# A minibinder against the flagellar basal body rod protein FlgB

Target, FlgB from Acidimicrobiaceae: MGGPVVQALQFALDGLTIQQNVQANNIANVSTPGFTASRVDFASSLQSALASSTSGAPAVASVAITGSSRLPSTNGNNVSMSQELVGIEKSTVWYQSASAEINNQYHLMRGSAGGSY

Starting binder: MSEEFRAIIILIGIIMANKSILEDNPGSPEEDLDELKEYVKEEYPDVPDEEIEEHINELKSFA

A model of the two together, with the target as the first chain:
């Protein structure tokens, strides 16, 4: 059915939003001695959400926070402005893509209850 | 083609993008789309390459 795919897209939007917030927080701490950049891991949960609608294993919509393993500078800070900016660009592109696709899926469901080709 | 196929492509792309950021060396959105294209061609050999490319090209408008 179409429900699990839309639910996975909605989870993906939530994950991307959290990722954008963490990326902004990393940038805000680019000069903070000892700061370790945070990363957001939602890929495993999204893969599980895609697989689990029919598998019998429960889908757990969870987001994990981890620390970046980038080598720190002499003050202990490992934030990379360029990496965070590229990451924000990616988060934005994929957010817009998922948002448009959710709208497309809703539009398709209005015209037919599935099964139309 | 299934109306869910494009959504599945997008979800795979998001998974790949999140993993690349976790690895602390993210490429550009365009590099994501190139990698996604090759992955989808390998995982869905029954789908004509040109159909996969059409979906990828539609996504380029966001990049």
């Amino acid at each position: 059915m179409g429900g699990p795919v839309v639910q996975a897209l909605q989870f993906a939007l939530d994950g991307l939003t959290i990722q954008q917030n963490v990326q902004a927080n990393n940038i805000a701490n680019v000069s903070t001695p000892g700061f370790t950049a945070s990363r957001v891991d939602f890929a495993s949960s999204l893969q599980s959400a895609l697989a689990s609608s029919t598998s019998g294993a429960p889908a757990v919509a969870s987001v994990a926070i981890t620390g970046s393993s980038r080598l720190p500078s002499t003050n202990g800070n490992n934030v990379s402005m360029s990496q965070e900016l590229v990451g924000i660009e990616k988060s934005t592109v994929w957010y817009q893509s998922a948002s448009a696709e959710i709208n497309n899926q809703y539009h398709l469901m209005r015209g037919s209850a599935g099964g139309s080709y | 083609m299934s109306e869910e196929f494009r959504a599945i492509i997008i979800l795979i792309g998001i998974i790949m993008a999140n993993k690349s950021i976790l690895e602390d060396n993210p490429g550009s959105p365009e590099e994501d789309l190139d990698e996604l294209k090759e992955y989808v061609k390998e995982e869905y050999p029954d789908v004509p390459d040109e159909e996969i490319e059409e979906h990828i090209n539609e996504l380029k408008s966001f990049a």

All structures and outcomes here are computed predictions, and real binding may differ.

## The first helix, the loop and their neighbours

Problem: Round 1 makes two swaps in the binder, I21T in the first helix and F62W in the third. What happens to predicted binding?

Solution: The modelled interaction gets weaker, and the starting design stays. Binder Ile21 packs on target Gly87 and makes a backbone hydrogen bond to target Arg39, while threonine only grazes them. Binder Phe62 rests on target Gln96, Ser97 and Ala100, but tryptophan keeps just Ala100. Either loss could be responsible.

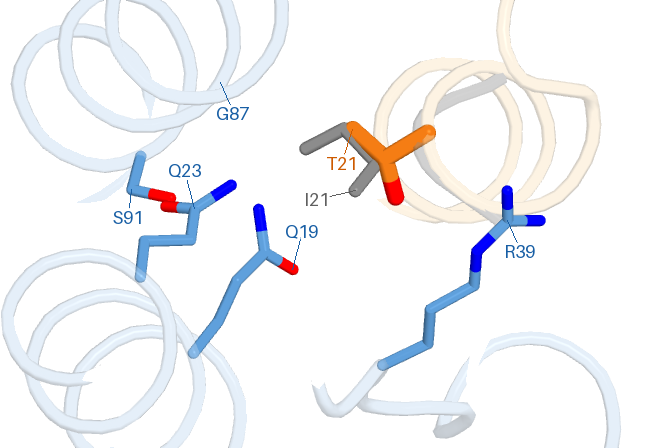
I21T near target Gln19, Gln23, Arg39 and Gly87, with the old side chain gray, the new one orange and target residues blue. These views use one predicted model apiece and draw its polar contacts as dashes; the text goes by what most predictions agree on, which may be fewer bonds.

Problem: Round 2 tries I15M in the first helix. How does a longer, unbranched side chain fare?

Solution: Predicted binding is about the same, so the swap is not kept. Like isoleucine, methionine packs on target Leu46 and Gln47, and it also reaches Ala43. An extra contact need not bring a gain.

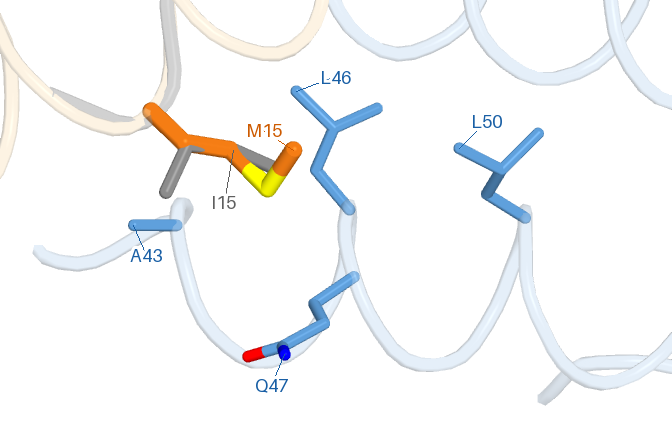
I15M with target Ala43, Leu46, Gln47 and Leu50.

Problem: Round 3 pairs S20T in the first helix with P29S in the second. What follows?

Solution: The modelled interaction gets much weaker, and both swaps are dropped. Binder Ser20 hydrogen-bonds to target Lys90, and binder Pro29 packs on target Glu89, Lys90 and Val93. Neither replacement holds a steady contact. Losing both grips around Lys90 probably matters, though their shares cannot be separated.

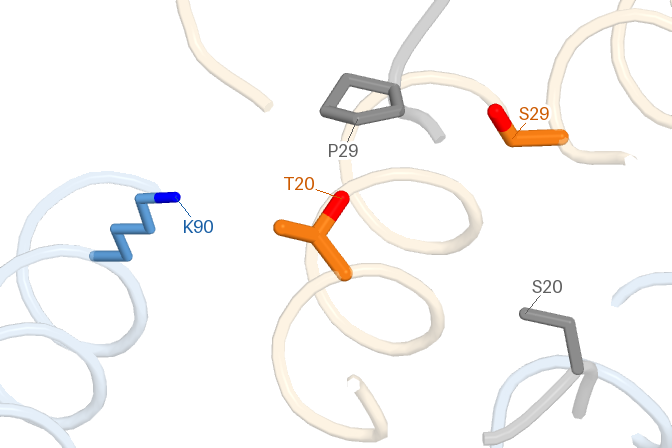
P29S and S20T near target Lys90, with the old binder laid onto the new pose.

Problem: Round 4 makes L11M in the first helix. Can methionine stand in for leucine?

Solution: The modelled interaction is essentially unchanged, and leucine stays. Both residues pack on target Ala8, Leu9, Leu46 and Leu50. This greasy patch seems to accept either aliphatic chain.

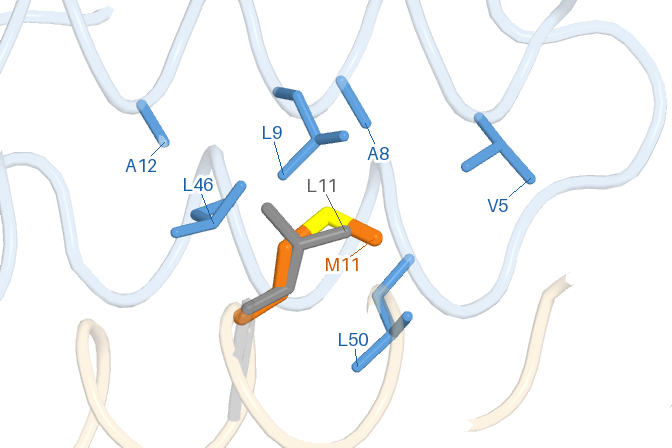
L11M among target Ala8, Leu9, Leu46 and Leu50.

Problem: Round 5 puts P26E in the loop after the first helix. What does exchanging a rigid ring for an acid do?

Solution: The swap is predicted to strengthen binding, and this becomes the best design so far. Proline packs on target Gln83 and Val86. Glutamate gives up Val86 but both packs on and hydrogen-bonds to Gln83, a bond proline cannot offer. Nearby, binder Ala17 and Ile21 gain packing on target Trp94 and Lys90 respectively, so a local readjustment may also help.

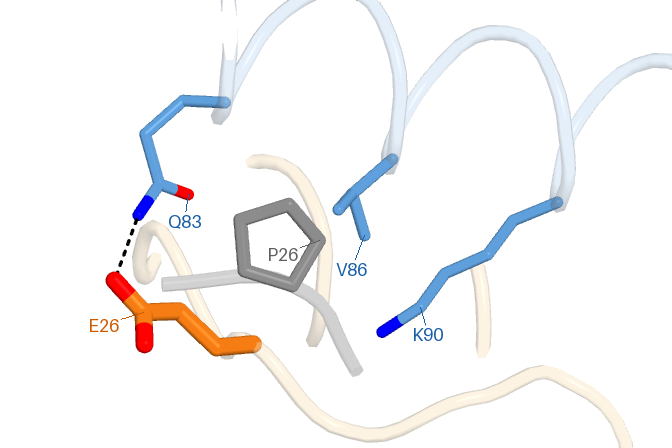
P26E with target Gln83, Val86 and Lys90.

## The end of the third helix

Problem: Round 6, now building on Glu26, tries F62M. What comes of replacing the aromatic ring with a flexible chain?

Solution: The modelled interaction gets weaker, so Phe62 stays. Of target Gln96, Ser97 and Ala100, methionine retains only Ser97. Binder Ala63 picks up target Val93, apparently too little to replace the ring's broad contact.

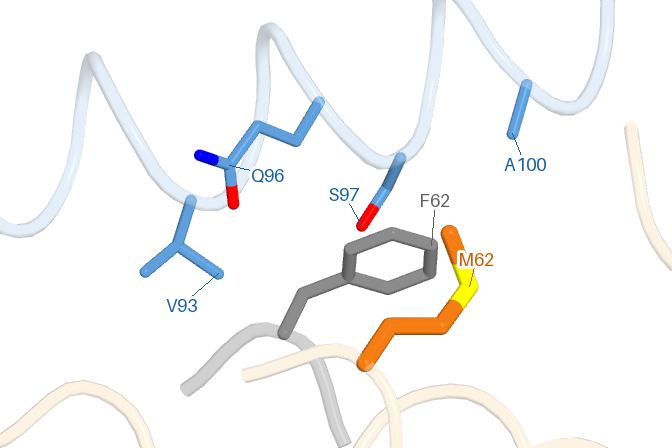
F62M with target Val93, Gln96, Ser97 and Ala100.

Problem: Round 7 combines E3L, early in the first helix, with F62Y. How does the pair compare?

Solution: Predicted binding holds about level, and neither swap is kept. Tyrosine covers target Gln96 and Ser97, trading Ala100 for Val93. Binder Leu3 preserves the backbone hydrogen bond to target Gln105 and adds packing on Leu108. A ring shaped like phenylalanine's appears acceptable at position 62, although the swaps could offset each other.

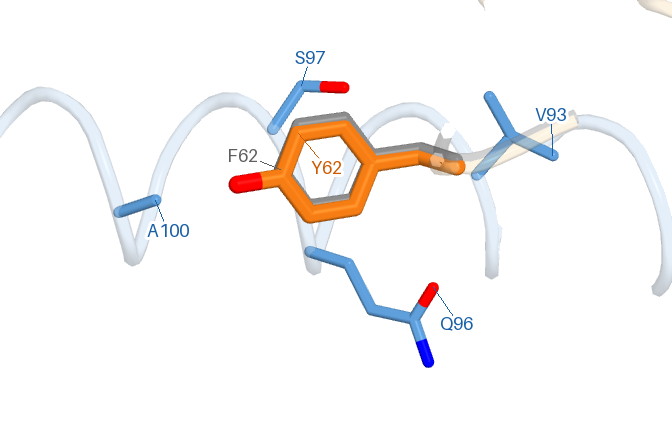
F62Y with target Val93, Gln96, Ser97 and Ala100.

Problem: Round 8 makes F62S. What does a small polar residue do here?

Solution: It is predicted to weaken binding and is set aside. Serine loses the ring's packing and merely brushes target Ser97. Taken with the methionine result, this suggests that the stretch of target helix favors a flat side chain that can span it.

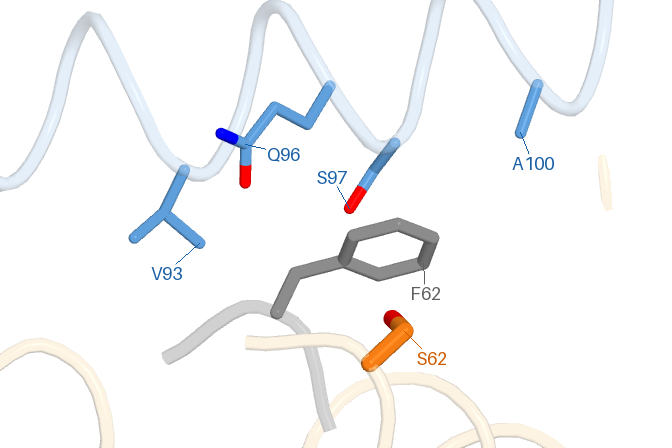
F62S with target Val93, Gln96, Ser97 and Ala100.

## Along the first helix and into the loop

Problem: Round 9 introduces two aromatic residues, L11F and E26Y. What is the effect?

Solution: The modelled interaction gets much weaker, and the best design so far stands. Binder Phe11 touches the same target residues as leucine, but binder Ile14 loses target Ala12 and binder Ile10 loses target Ser97, perhaps because the ring displaces the helix. In the loop, Tyr26 packs on target Gln83 and Val86 without glutamate's hydrogen bond. Both swaps are plausible causes.

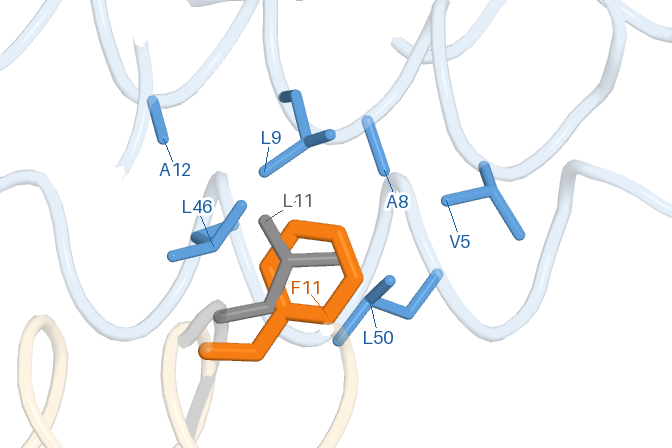
L11F among target Ala8, Leu9, Leu46 and Leu50.

Problem: Round 10 enlarges one first-helix residue and shrinks another, with G13I and K19S. Where does the balance fall?

Solution: Together they are predicted to weaken binding, and neither is kept. Binder Ile13 packs on target Trp94, which glycine hardly reaches, but binder Ile10 and Ala17 lose their contact with that ring. Binder Lys19 packs on target Ala43 and hydrogen-bonds to Gln47, whereas serine only skims Ala43. The new packing seems not to cover these losses.

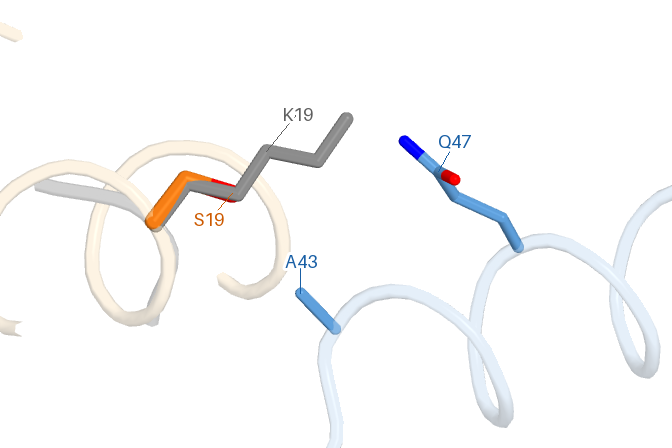
K19S with target Ala43 and Gln47.

Problem: Round 11 joins L11F with N18Q, also in the first helix. How does this combination do?

Solution: The modelled interaction gets weaker, so both are discarded. Binder Asn18 hydrogen-bonds to target Gln19 and to the backbone of Val40, Phe42 and Ala43. Glutamine, one carbon longer, loses the bonds to Val40 and Ala43, suggesting that the amide's reach matters. Binder Phe11 again keeps leucine's partners, and since it is never tried alone, its own cost is uncertain.

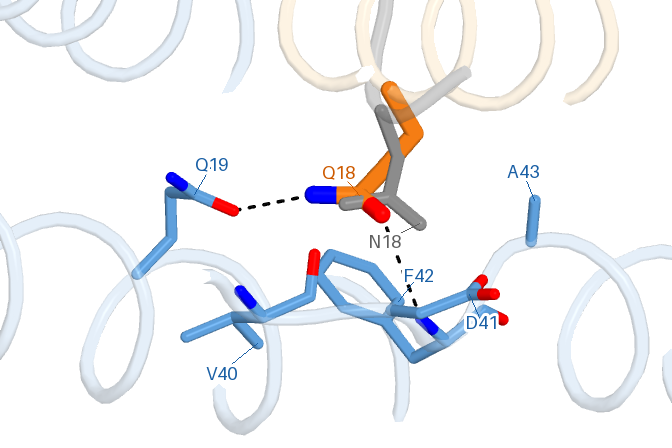
N18Q with target Gln19, Val40, Phe42 and Ala43.

## The loop and the third helix

Problem: Round 12 makes G27N in the loop and A63I at the C-terminus. What do these larger residues change?

Solution: The modelled interaction gets stronger, and both swaps join Glu26 in the best design so far. Binder Asn27 keeps glycine's backbone hydrogen bond to target Lys90. Binder Ile63 packs on target Val93, which alanine scarcely touches. That hydrophobic pairing is the visible gain, but neither swap is tested alone.

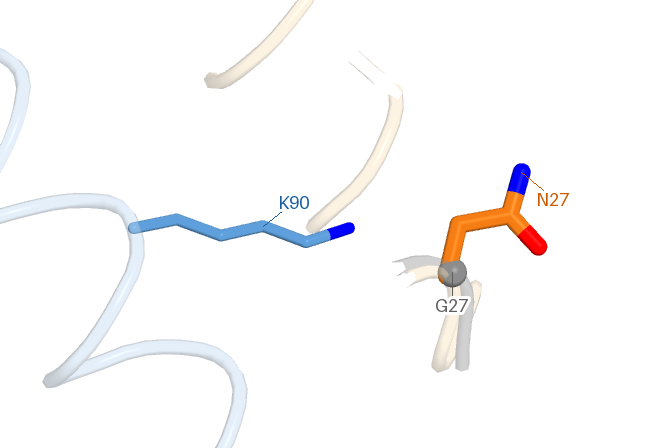
G27N beside target Lys90.

Problem: Round 13 reverses a charge in the third helix with D49K. Does the target notice?

Solution: Predicted binding hardly moves, and Asp49 stays. Neither residue makes steady contact with the target, which probably explains the indifference.

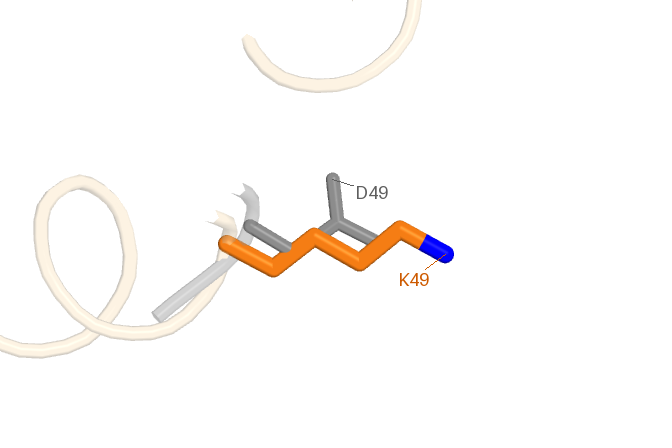
D49K, with no target residue close enough to be drawn.

## The first helix and surrounding contacts

Problem: Round 14 tries N18W. What happens when a large ring replaces a small amide?

Solution: The swap is predicted to weaken binding greatly and is rejected. Tryptophan packs on target Gly15, Leu16, Gln19, Val40 and Phe42, and still hydrogen-bonds to Gln19 and the Val40 backbone. However, the bonds to the Phe42 and Ala43 backbone disappear, and binder Leu11 loses target Leu46. As with glutamine, the likely lesson is that a compact amide best matches this stretch of target backbone.

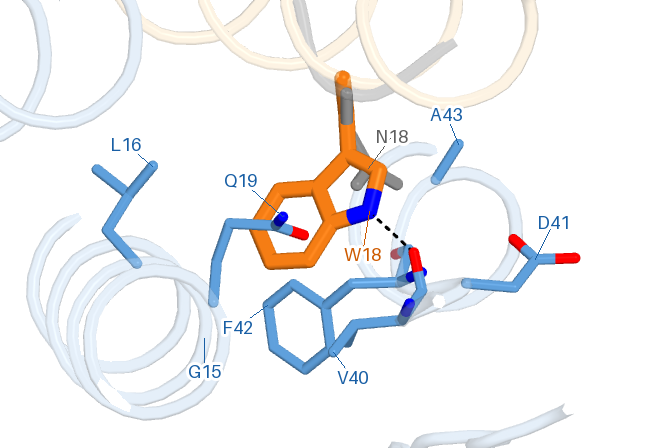
N18W with target Leu16, Gln19, Val40, Phe42 and Ala43.

Problem: Round 15 pairs E3D with A17M, both in the first helix. What results?

Solution: The modelled interaction stays much as it is, and the pair is not adopted. Binder Asp3 keeps the hydrogen bond to target Gln105, which needs only its backbone. Binder Met17 adds target Lys90 to alanine's contact with Trp94, but binder Ile21 loses Lys90, so the packing may simply change hands.

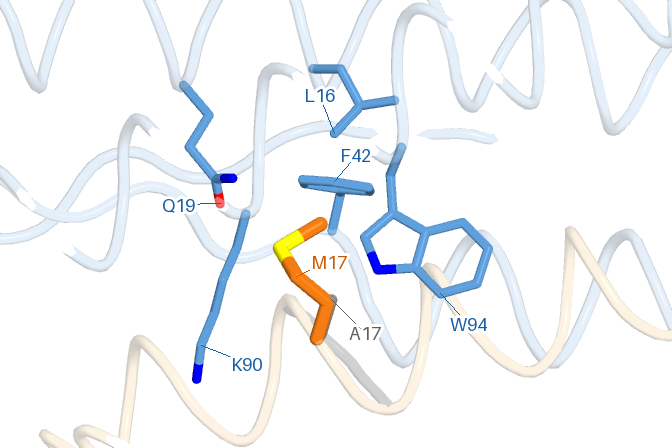
A17M with target Phe42, Lys90 and Trp94.

Problem: Round 16 removes two acids, with D24G in the loop and E58Y in the third helix. How does the design respond?

Solution: The pair is predicted to strengthen binding and is carried into the best design so far. Binder Asp24, which at this stage forms a salt bridge with target Arg70 and packs on Gln83, gives way to a glycine whose backbone hydrogen-bonds to Gln83. Binder Glu26 gains packing on target Ser82. Binder Tyr58 just grazes target Ala100, where glutamate has no steady contact. Glycine may let the loop settle more comfortably, but the credit cannot be divided.

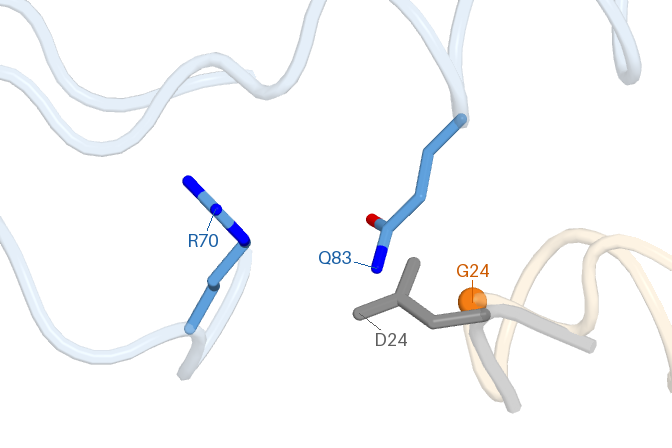
D24G with target Arg70 and Gln83.

Problem: Round 17 makes I12T in the first helix. What does a more polar residue do here?

Solution: Predicted binding is about unchanged, and Ile12 remains. Isoleucine only brushes target Leu50 and threonine has no steady contact, so there seems little to lose.

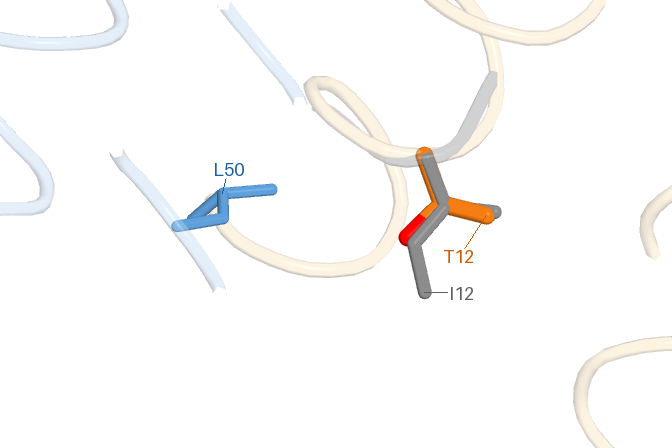
I12T near target Leu50.

Problem: Round 18 combines I15V in the first helix with P29F in the second. How do they fare?

Solution: The modelled interaction gets weaker, and neither swap is kept. Valine preserves isoleucine's packing on target Leu46 and Gln47. Binder Phe29 keeps target Val93 and exchanges Glu89 for Trp94, while binder Ile63 loses Val93. The ring may crowd out that contact, though a cost from the smaller valine cannot be excluded.

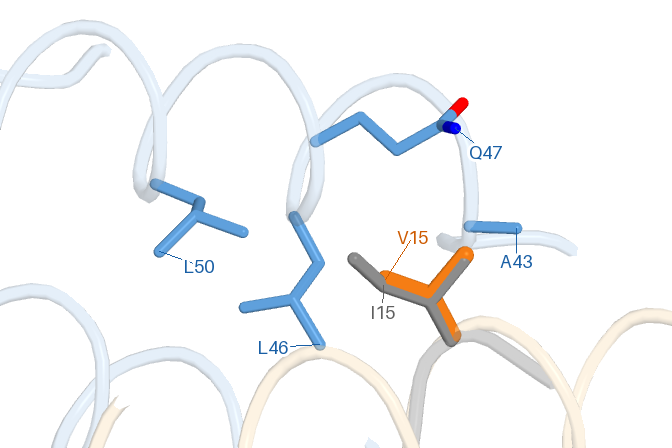
I15V with target Ala43, Leu46, Gln47 and Leu50.

## The interface as a whole

The best design overall comes from round 16 and carries D24G, P26E, G27N, E58Y and A63I. Its predicted binding is much stronger than the starting design's, and its interface is modelled with confidence.

Final binder: MSEEFRAIIILIGIIMANKSILEGNENSPEEDLDELKEYVKEEYPDVPDEEIEEHINYLKSFI

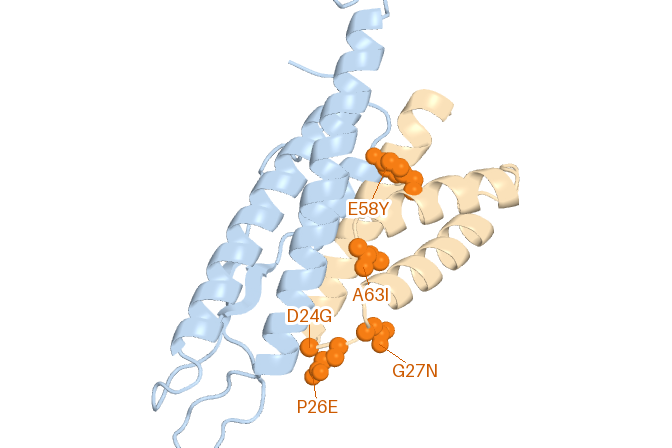
The whole final complex, with the target pale blue, the binder pale orange and side chains that differ from the start as orange spheres.

The predictions favor an aliphatic face on the binder's first helix. Ile10, Leu11, Ile14 and Ile15 cover a largely hydrophobic target surface that includes Leu9, Phe42, Leu46, Leu50 and Trp94, and methionine is tolerated at 11 or 15. Binder Leu33, Leu36 and Leu59 also gather on target Trp94. Binder position 18 favors asparagine, bonded to target Gln19 and the backbone around Phe42.

In the binder's loop, the models prefer glutamate at 26, beside target Ser82 and Gln83, with Gly24 and Asn27 each supported only as part of a pair. They favor keeping binder Ser20, Ile21 and Asp32 against target Lys90, and Pro29 against Glu89 and Val93. At the binder's C-terminus, they favor phenylalanine or perhaps tyrosine at 62, with isoleucine at 63 reaching target Val93.

The predictions argue against larger residues at binder position 18 and against methionine or serine at 62. Less certainly, since these come only in pairs, they discourage phenylalanine at 11, serine at 19 and replacing Pro29.